Nanobody variants against a dinitrogenase iron-molybdenum cofactor biosynthesis domain-containing protein

Target, from a DPANN group archaeon: MRIAMPVFENKKKNSEIAQHFGHVQFLAVYDSEKDKLEMIDVKNVQGCAPVESLEGHGVDAIYCFGMGMRAIDLCKTMGIKLKTGQFKTIKGVIENLDKLKDLEESCGH

Starting nanobody (binder), numbered sequentially along the chain: QVQLQESGGGLVQPGGSLRLSCAASGSSLSIYQTGWYRQPPGKQREWVATILTSGSPVYADSVKGRFAISRDNAKNTVYLQMNDLKPEDTAVYYCNAARFGRESWGQGTQVTVSS

Modelled complex:
Amino acid sequence: MRIAMPVFENKKKNSEIAQHFGHVQFLAVYDSEKDKLEMIDVKNVQGCAPVESLEGHGVDAIYCFGMGMRAIDLCKTMGIKLKTGQFKTIKGVIENLDKLKDLEESCGH
Amino acid sequence: QVQLQESGGGLVQPGGSLRLSCAASGSSLSIYQTGWYRQPPGKQREWVATILTSGSPVYADSVKGRFAISRDNAKNTVYLQMNDLKPEDTAVYYCNAARFGRESWGQGTQVTVSS
Repeated sequence: MRIAMPVFENKKKNSEIAQHFGHVQFLAVYDSEKDKLEMIDVKNVQGCAPVESLEGHGVDAIYCFGMGMRAIDLCKTMGIKLKTGQFKTIKGVIENLDKLKDLEESCGH
Repeated sequence: QVQLQESGGGLVQPGGSLRLSCAASGSSLSIYQTGWYRQPPGKQREWVATILTSGSPVYADSVKGRFAISRDNAKNTVYLQMNDLKPEDTAVYYCNAARFGRESWGQGTQVTVSS
């Protein structure tokens, strides 16, 4: 499984998960089969376009705390599942992959 | 639930400095990612800087080296020190505090950089 996580900084597994998906500097991608973490630089990508930066990276899911409606629609089109939880760092997420929940669709998004 | 109030905006000449304050009540900012966003005239709101819960600051490239964000936990306040201001920094500046998908915004403070 390959899971993406929005972060403001590259401190590897100690990076805090960004509270805002659309305004981040990196998307961290963890490959659970290879136990490898890579960083996709999205500093100059605006709005919901960070999701588009995942195209071709084999990403199965995104972990975030919330996402705009256009970004949700892009994820559906790209076959990317949306996950969430109470884990604040990349380390917390990758150590608890079996405890992630589906990101609940909100009314009016 | 945290409530936010910005202050410190104003009119300044290019090359000048301003310090914005974001005072919080109702909850400690130490458990939030707190940041500054700005909306230039006629443009979309854009991210400026965030102080992470760890206290680590992060910046947009356009302000890196000129702006400094800090948090004073005793005063429950986040600051944005803005140096070497340019006309393109003219905007309404908003404070935002976010935690687990919930967020609060201040009302904004105007910064105008003009000769």

All structures and binding effects here are computational predictions, with no experimental measurements behind them.

Variant 1. With p.Ser54Phe/p.Ala98Ile, predicted binding was much weaker than for the starting design. In CDR2, Phe54 kept the backbone hydrogen bond to target Glu16 and added packing against target Glu16 and Thr89. In CDR3, Ile98 reached target His20 as well as Gln19, which alanine already touched. Binder Ser56 lost its hydrogen bond to target Glu9. The extra bulk may have fitted poorly despite the added contacts, and the start remained the running best.

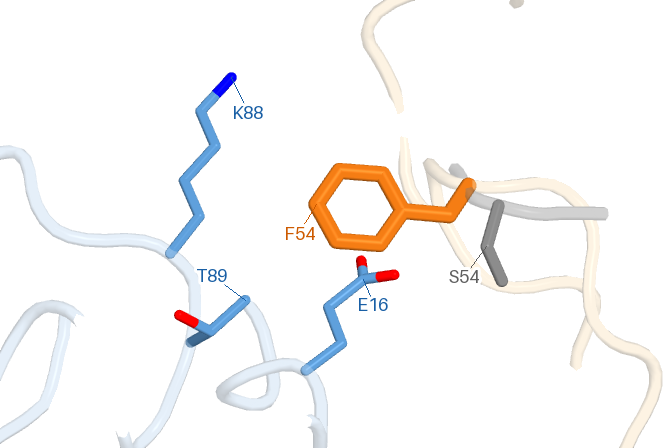
Close-up of p.Ser54Phe with target Glu16, Lys88 and Thr89, showing the old side chain in gray, the new one in orange and target residues in blue. Here and below, any dashes link polar atoms that lie close in one sampled model; the description keeps to bonds found in a majority of the models.

Variant 2. The mutations p.Tyr59Ala/p.Ala98Gly/p.Phe100Arg came out behind in the prediction. Binder Phe100 had lain against target Phe65, Gln86 and Lys88, whereas arginine kept only the backbone hydrogen bond to target Gln19. Gly98 gave up most of alanine's contact with that glutamine, and binder position 59 stayed marginal. Losing nonpolar surface from CDR3 was a plausible cost.

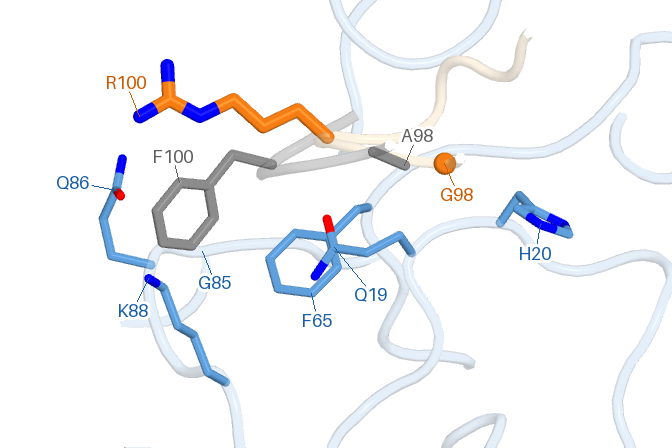
The p.Phe100Arg and p.Ala98Gly mutations with target Gln19, Phe65, Gln86 and Lys88.

Variant 3. Predicted binding weakened with p.Leu52Thr/p.Tyr59Gly. In CDR2, Leu52 had rested against target Glu9 and Glu16, but the shorter threonine only grazed them, and binder Ser54 lost its backbone bond to Glu16. Binder position 59 hardly reached target Gln25 either way. Leucine's reach probably mattered, although glycine could also have loosened the binder's backbone.

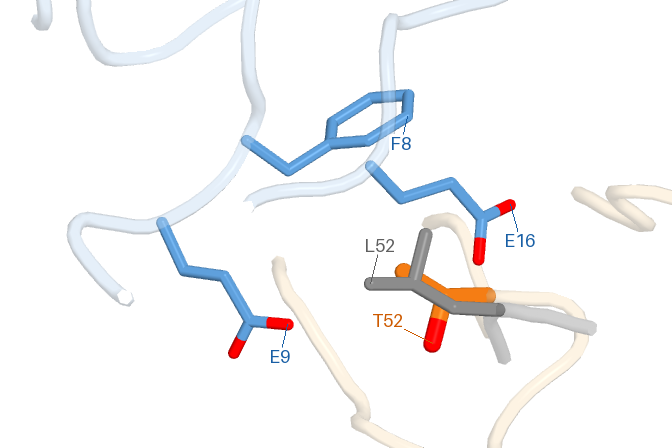
Position 52 in p.Leu52Thr, beside target Phe8, Glu9 and Glu16.

Variant 4. The combination p.Gln33Asn/p.Tyr59Glu/p.Ala98Tyr fell far behind in the prediction and gave no reliable binding pose. In CDR1, Gln33 had hydrogen-bonded to target Glu16 and the backbone of target Ile17 and Gln19. Asparagine, one carbon shorter, might not span that network, and tyrosine might crowd the site where binder Ala98 met target Gln19. Neither idea could be checked without a pose.

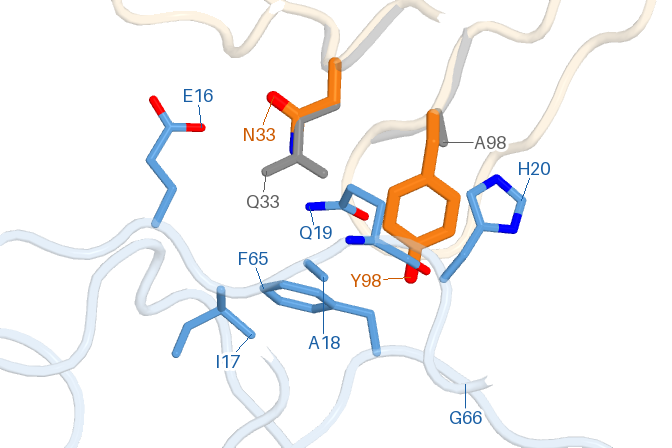
The p.Gln33Asn and p.Ala98Tyr mutations laid onto the earlier design's pose, near target Glu16, Ile17, Gln19 and His20.

Variant 5. For p.Leu52Arg/p.Gly101Glu, predicted binding was much weaker, and the complex could not be modelled with confidence. Arginine might have seemed a match for target Glu9 and Glu16, but it replaced a leucine that fitted against both. Glutamate added bulk and charge where the backbone of binder Gly101 had bonded to target Gln19. Either could have upset the fit.

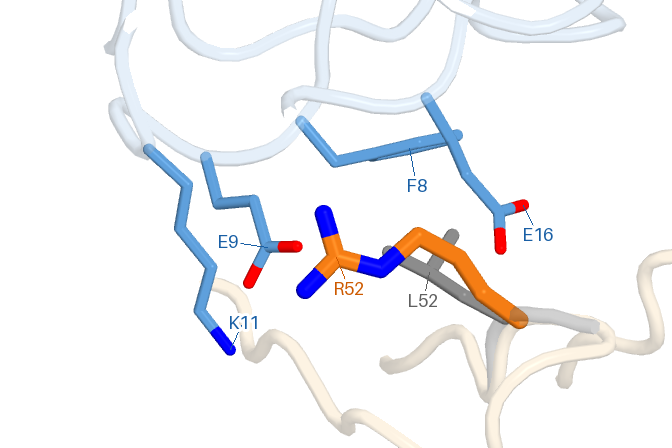
The p.Leu52Arg mutation superimposed on the earlier design's pose, with target Phe8, Glu9, Lys11 and Glu16.

Variant 6. The CDR3 mutations p.Asn96His/p.Phe100Ala/p.Gly101Lys came out far behind in the prediction, with no dependable pose. They replaced the asparagine bonded to target His20, removed the ring lying against target Phe65 and put a long side chain on a glycine bonded to target Gln19. Three contacts were put at risk together, so their effects could not be separated.

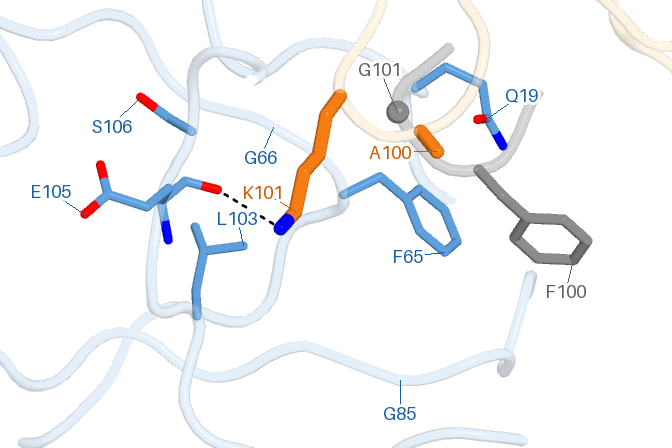
Close-up of p.Phe100Ala and p.Gly101Lys with target Gln19, Phe65 and Gly66.

Variant 7. Under p.Ser54Asn/p.Arg99Lys, predicted binding was weaker. Binder Asn54 kept the backbone bond to target Glu16, while binder Ser56 lost its bond to target Glu9. In CDR3, Arg99 had sat near the like charge of target Lys88; lysine was still positive and only brushed target Gln19. These modest changes did not clearly explain the result.

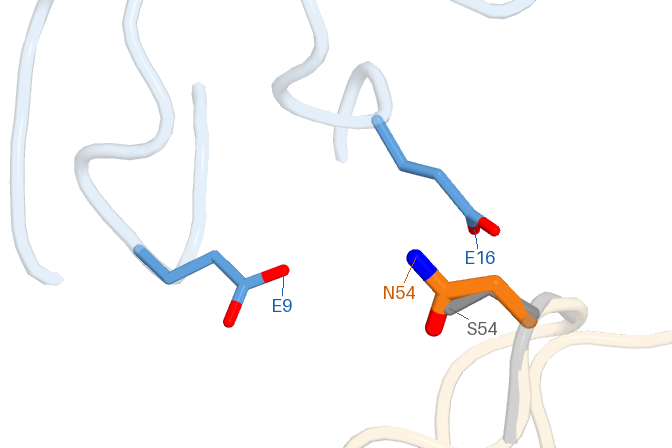
The p.Ser54Asn mutation beside target Glu9 and Glu16.

Variant 8. The prediction placed p.Ala98Thr/p.Phe100Tyr/p.Glu103Asp behind the running best. Binder Tyr100 retained phenylalanine's contacts, Asp103 kept glutamate's hydrogen bond to target His20, and Thr98 added packing and a hydrogen bond to that histidine. The contacts therefore offered no explanation, though partly burying two new hydroxyl groups may have carried a cost.

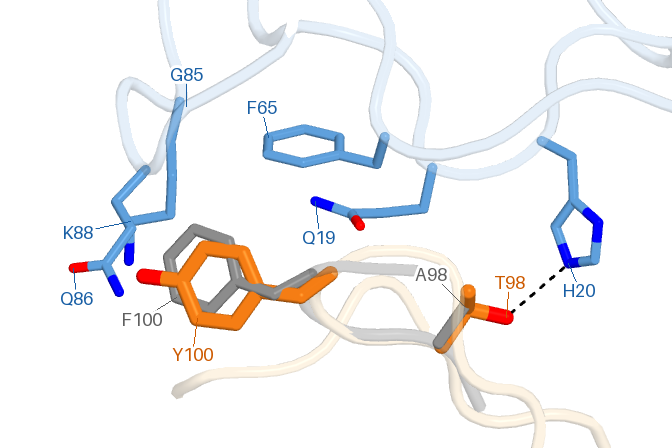
The p.Phe100Tyr and p.Ala98Thr mutations among target Gln19, His20, Phe65 and Lys88.

Variant 9. With p.Leu52Asn/p.Thr53Asn/p.Gly101Ile, predicted binding was far weaker and the pose uncertain. In CDR2, Thr53 had held target Glu16 through both backbone and side chain, next to the packing supplied by Leu52. Two asparagines may have reproduced neither role, and a branched isoleucine at binder position 101 may have restricted the CDR3 backbone near target Gln19.

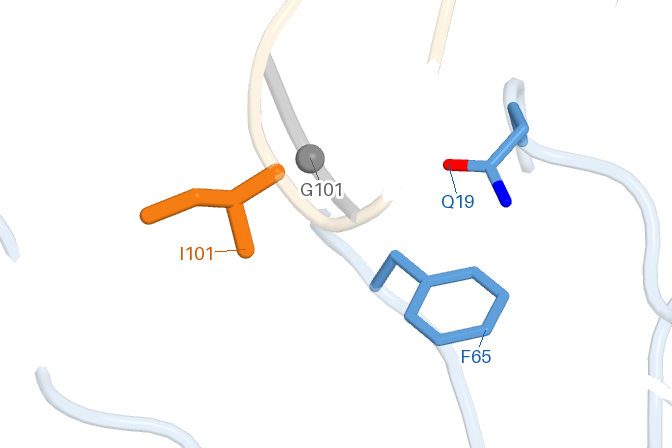
The p.Gly101Ile mutation laid onto the earlier design's pose, near target Gln19 and Phe65.

Variant 10. The pair p.Thr53Lys/p.Ser54Lys finished far behind in the prediction. Neither lysine formed a salt bridge with target Glu16. Binder Lys53 lost threonine's side-chain bond to it and came close to target Lys88, while Lys54 lost serine's backbone bond. Binder Asn96 also let go of target His20. Charge repulsion and lost hydrogen bonds probably outweighed the few new contacts.

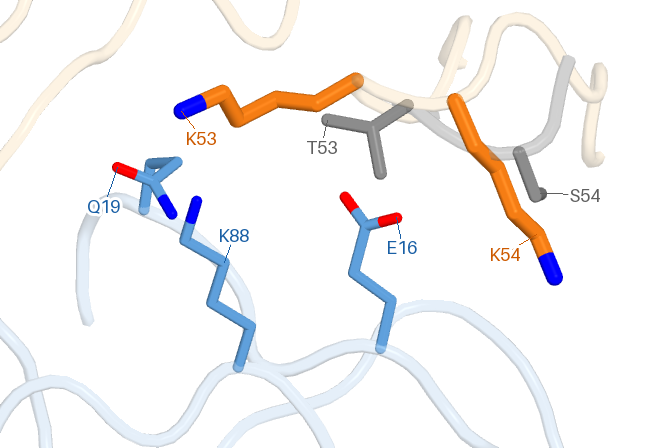
The p.Thr53Lys and p.Ser54Lys mutations with target Glu16, Gln19 and Lys88.

Variant 11. Predicted binding was much weaker for p.Gln33Arg/p.Leu52Val/p.Ser54Thr, and no trustworthy pose emerged. All three binder positions had contacted target Glu16. Arginine is longer than glutamine and cannot accept hydrogen bonds through its side chain, so it may have suited the neighbouring target backbone poorly. Valine also shortened the reach of binder position 52.

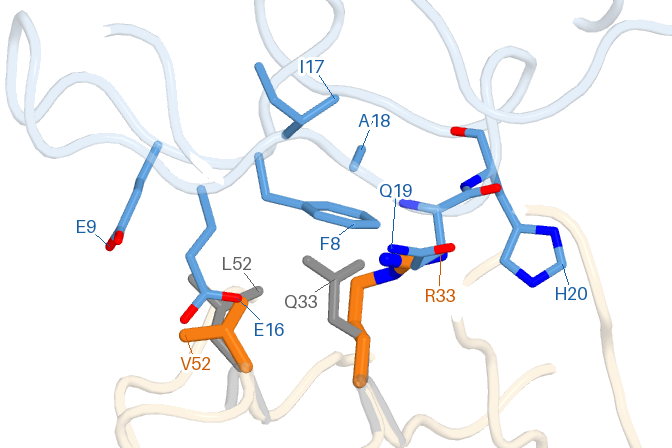
The p.Gln33Arg and p.Leu52Val mutations placed on the earlier design's pose, with target Phe8, Glu16, Ile17 and Gln19.

Variant 12. The mutations p.Leu52Ile/p.Ser54Tyr came out behind in the prediction. The pose shifted: binder Ile52 stayed against target Glu16 but left Glu9, and Tyr54 lost the backbone bond to Glu16. Binder Trp47 and Val58 lost their packing on target His23 and Phe8, respectively. Isoleucine's different branching, tyrosine's size or both may have displaced CDR2.

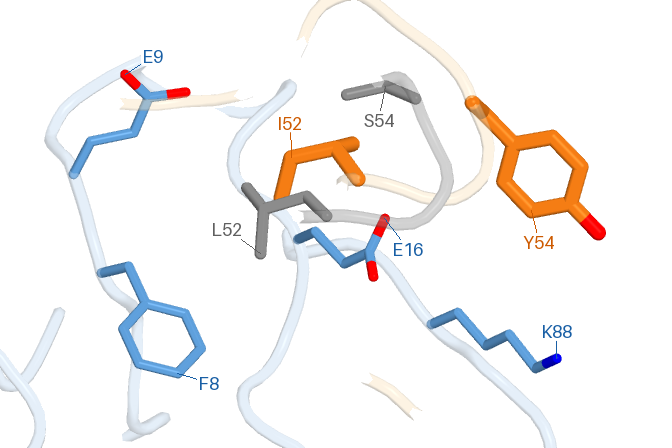
Close-up of p.Leu52Ile and p.Ser54Tyr with target Phe8, Glu9, Glu16 and Lys88.

Variant 13. For p.Gln33Phe/p.Leu52Ala, predicted binding was far weaker, without a credible pose. A phenyl ring could not replace the side-chain hydrogen bonds from binder Gln33 to target Glu16, Ile17 and Gln19. Alanine was probably too small to supply leucine's packing. The starting design was still the running best.

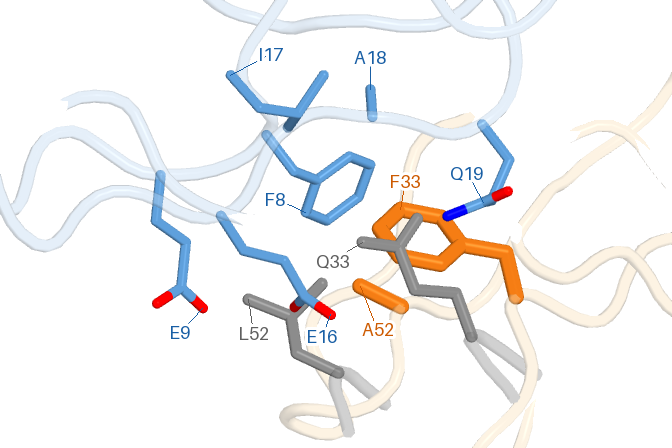
The p.Gln33Phe and p.Leu52Ala mutations near target Phe8, Glu16, Ile17 and Gln19.

Variant 14. With p.Thr50Val/p.Arg99Leu, predicted binding was stronger. In CDR2, Val50 lay against target Phe8 as threonine had, but with a methyl group in place of the hydroxyl, which likely suited the aromatic ring. Binder Leu99 made only light contact, yet removed the positive charge near target Lys88. Either or both could have helped. Binder Ser56 and Gly101 lost their bonds to target Glu9 and Gln19, suggesting that these were dispensable. Both mutations were carried forward in the new running best.

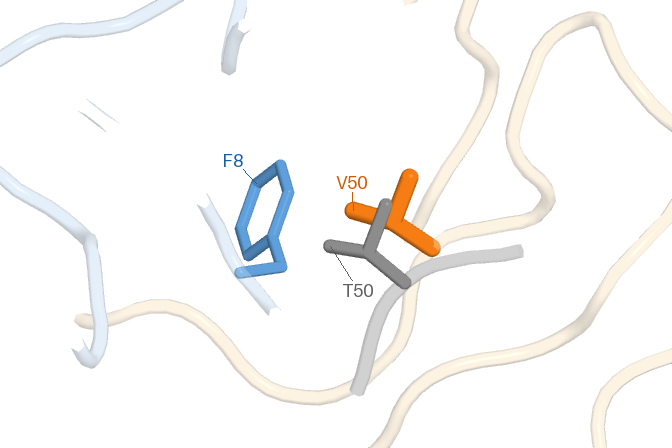
The p.Thr50Val mutation beside target Phe8.

Variant 15. Adding p.Ser28Pro/p.Pro57Ala left the design behind the running best in the prediction. Neither binder position, in CDR1 and CDR2 respectively, touched the target steadily before or after. Binder Leu52 lost its packing against target Phe8, although two hydrogen bonds appeared elsewhere. Proline constrains the backbone, so adding one and removing another may have reshaped the loops.

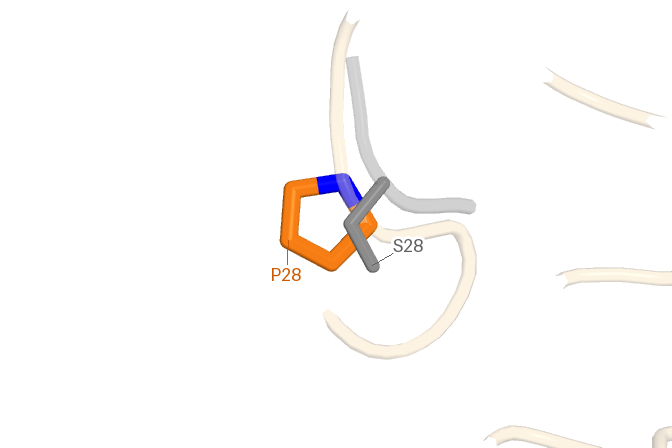
Close-up of p.Ser28Pro, with no target residue near enough to be drawn.

Variant 16. Predicted binding was weaker with p.Leu99Pro/p.Gly101Ser. Both binder positions touched the target only lightly before and after, but Phe100 between them lost its backbone bond to target Gln19 and its packing on target Gln86. Restricting the backbone on either side may have moved this residue. Removing the charge at position 99 was evidently not all that mattered, since proline is also neutral.

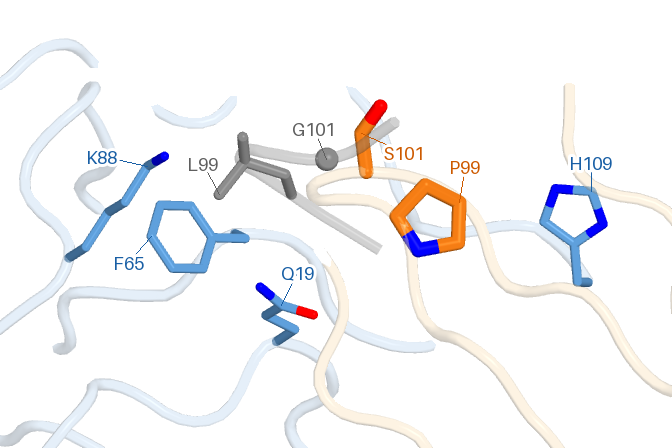
The p.Gly101Ser and p.Leu99Pro mutations with target Gln19, Phe65 and Lys88.

Variant 17. The set p.Ser54Ala/p.Arg102Lys/p.Glu103Gly came out ahead in the prediction. Binder Ala54 lost the backbone bond to target Glu16, Gly103 gave up glutamate's contacts with target His20 and His109, and CDR3 position 102 still made no steady contact. The gains lay elsewhere. Binder Gln33 packed against target Phe8, and in the framework Gln44 bonded to the backbone of target Gly47 while the backbone of Arg45 bonded to target His23. Smaller side chains may have let the binder settle better, though no single mutation could be credited. All three were carried forward in the new running best.

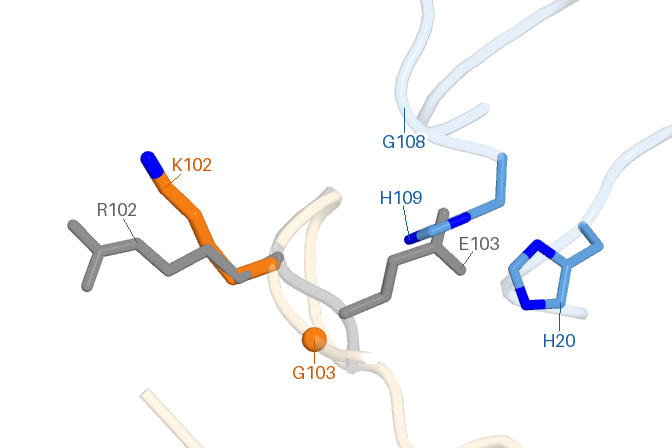
The p.Glu103Gly and p.Arg102Lys mutations near target His20, Gly108 and His109.

Variant 18. With p.Val50Ile/p.Leu52Phe/p.Ala54Val, predicted binding was much weaker than for the running best, and no pose was well supported. Binder Val50 and Leu52 had shared the surface of target Phe8, with Leu52 and, lightly, Ala54 also touching target Glu16. Enlarging all three may have overfilled this space.

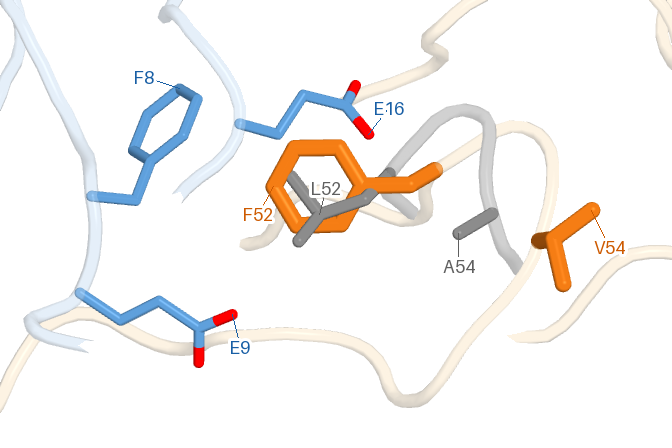
The p.Leu52Phe and p.Ala54Val mutations laid onto the earlier design's pose, with target Phe8, Glu9 and Glu16.

Variant 19. The pair p.Leu52Lys/p.Ala54His came out far behind in the prediction. Binder Lys52 formed a salt bridge with target Glu9 and stayed against Glu16, but lost leucine's packing on target Phe8. Binder His54 regained the backbone bond to target Glu16. These polar gains apparently did not make up for the lost nonpolar contact, the added bulk or both.

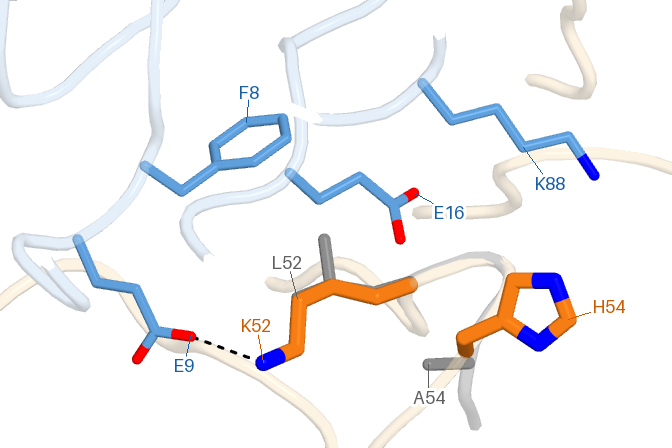
The p.Leu52Lys and p.Ala54His mutations with target Phe8, Glu9, Glu16 and Lys88.

The best design overall was variant 17, carrying p.Thr50Val/p.Ser54Ala/p.Arg99Leu/p.Arg102Lys/p.Glu103Gly. Its predicted binding was much stronger than that of the start, and its interface was modelled with confidence.

Final sequence: QVQLQESGGGLVQPGGSLRLSCAASGSSLSIYQTGWYRQPPGKQREWVAVILTAGSPVYADSVKGRFAISRDNAKNTVYLQMNDLKPEDTAVYYCNAALFGKGSWGQGTQVTVSS

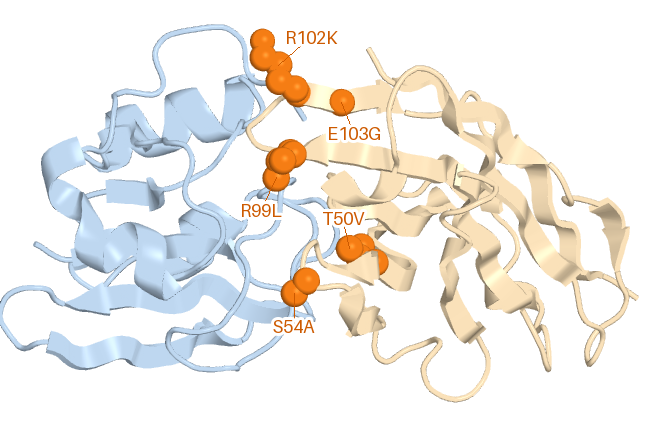
The whole final complex, with the target in pale blue, the binder in pale orange and side chains that differ from the start as orange spheres.

The predictions favored a nonpolar cluster around target Phe8, built from binder Trp47, Val50, Leu52 and Val58. Every variant that replaced Leu52 fell behind, whether the replacement was smaller, larger, charged or merely branched differently. Target Glu16 and the backbone of Ile17 and Gln19 were best served by neutral hydrogen-bonding groups, supplied by binder Gln33, with Thr53 also holding Glu16. In CDR3, the predictions favored a small Ala98 against target Gln19, an uncharged Leu99, and Phe100 against target Phe65, Gln86, Phe87 and Lys88, with a flexible Gly101 next to it. Binder Asn96, Tyr37 and Trp105 engaged target His20, while the framework also reached target His23 and Gly47 and formed a salt bridge from binder Asp61 to target Lys43.

The predictions disfavored side chains larger than serine at binder position 54, positive charge near target Lys88, long basic residues in CDR2 and moving prolines around the loops. Because mutations were always tested in groups, these preferences remained inferences. Across the variants, close fit appeared to matter more for predicted binding than an extra hydrogen bond or salt bridge.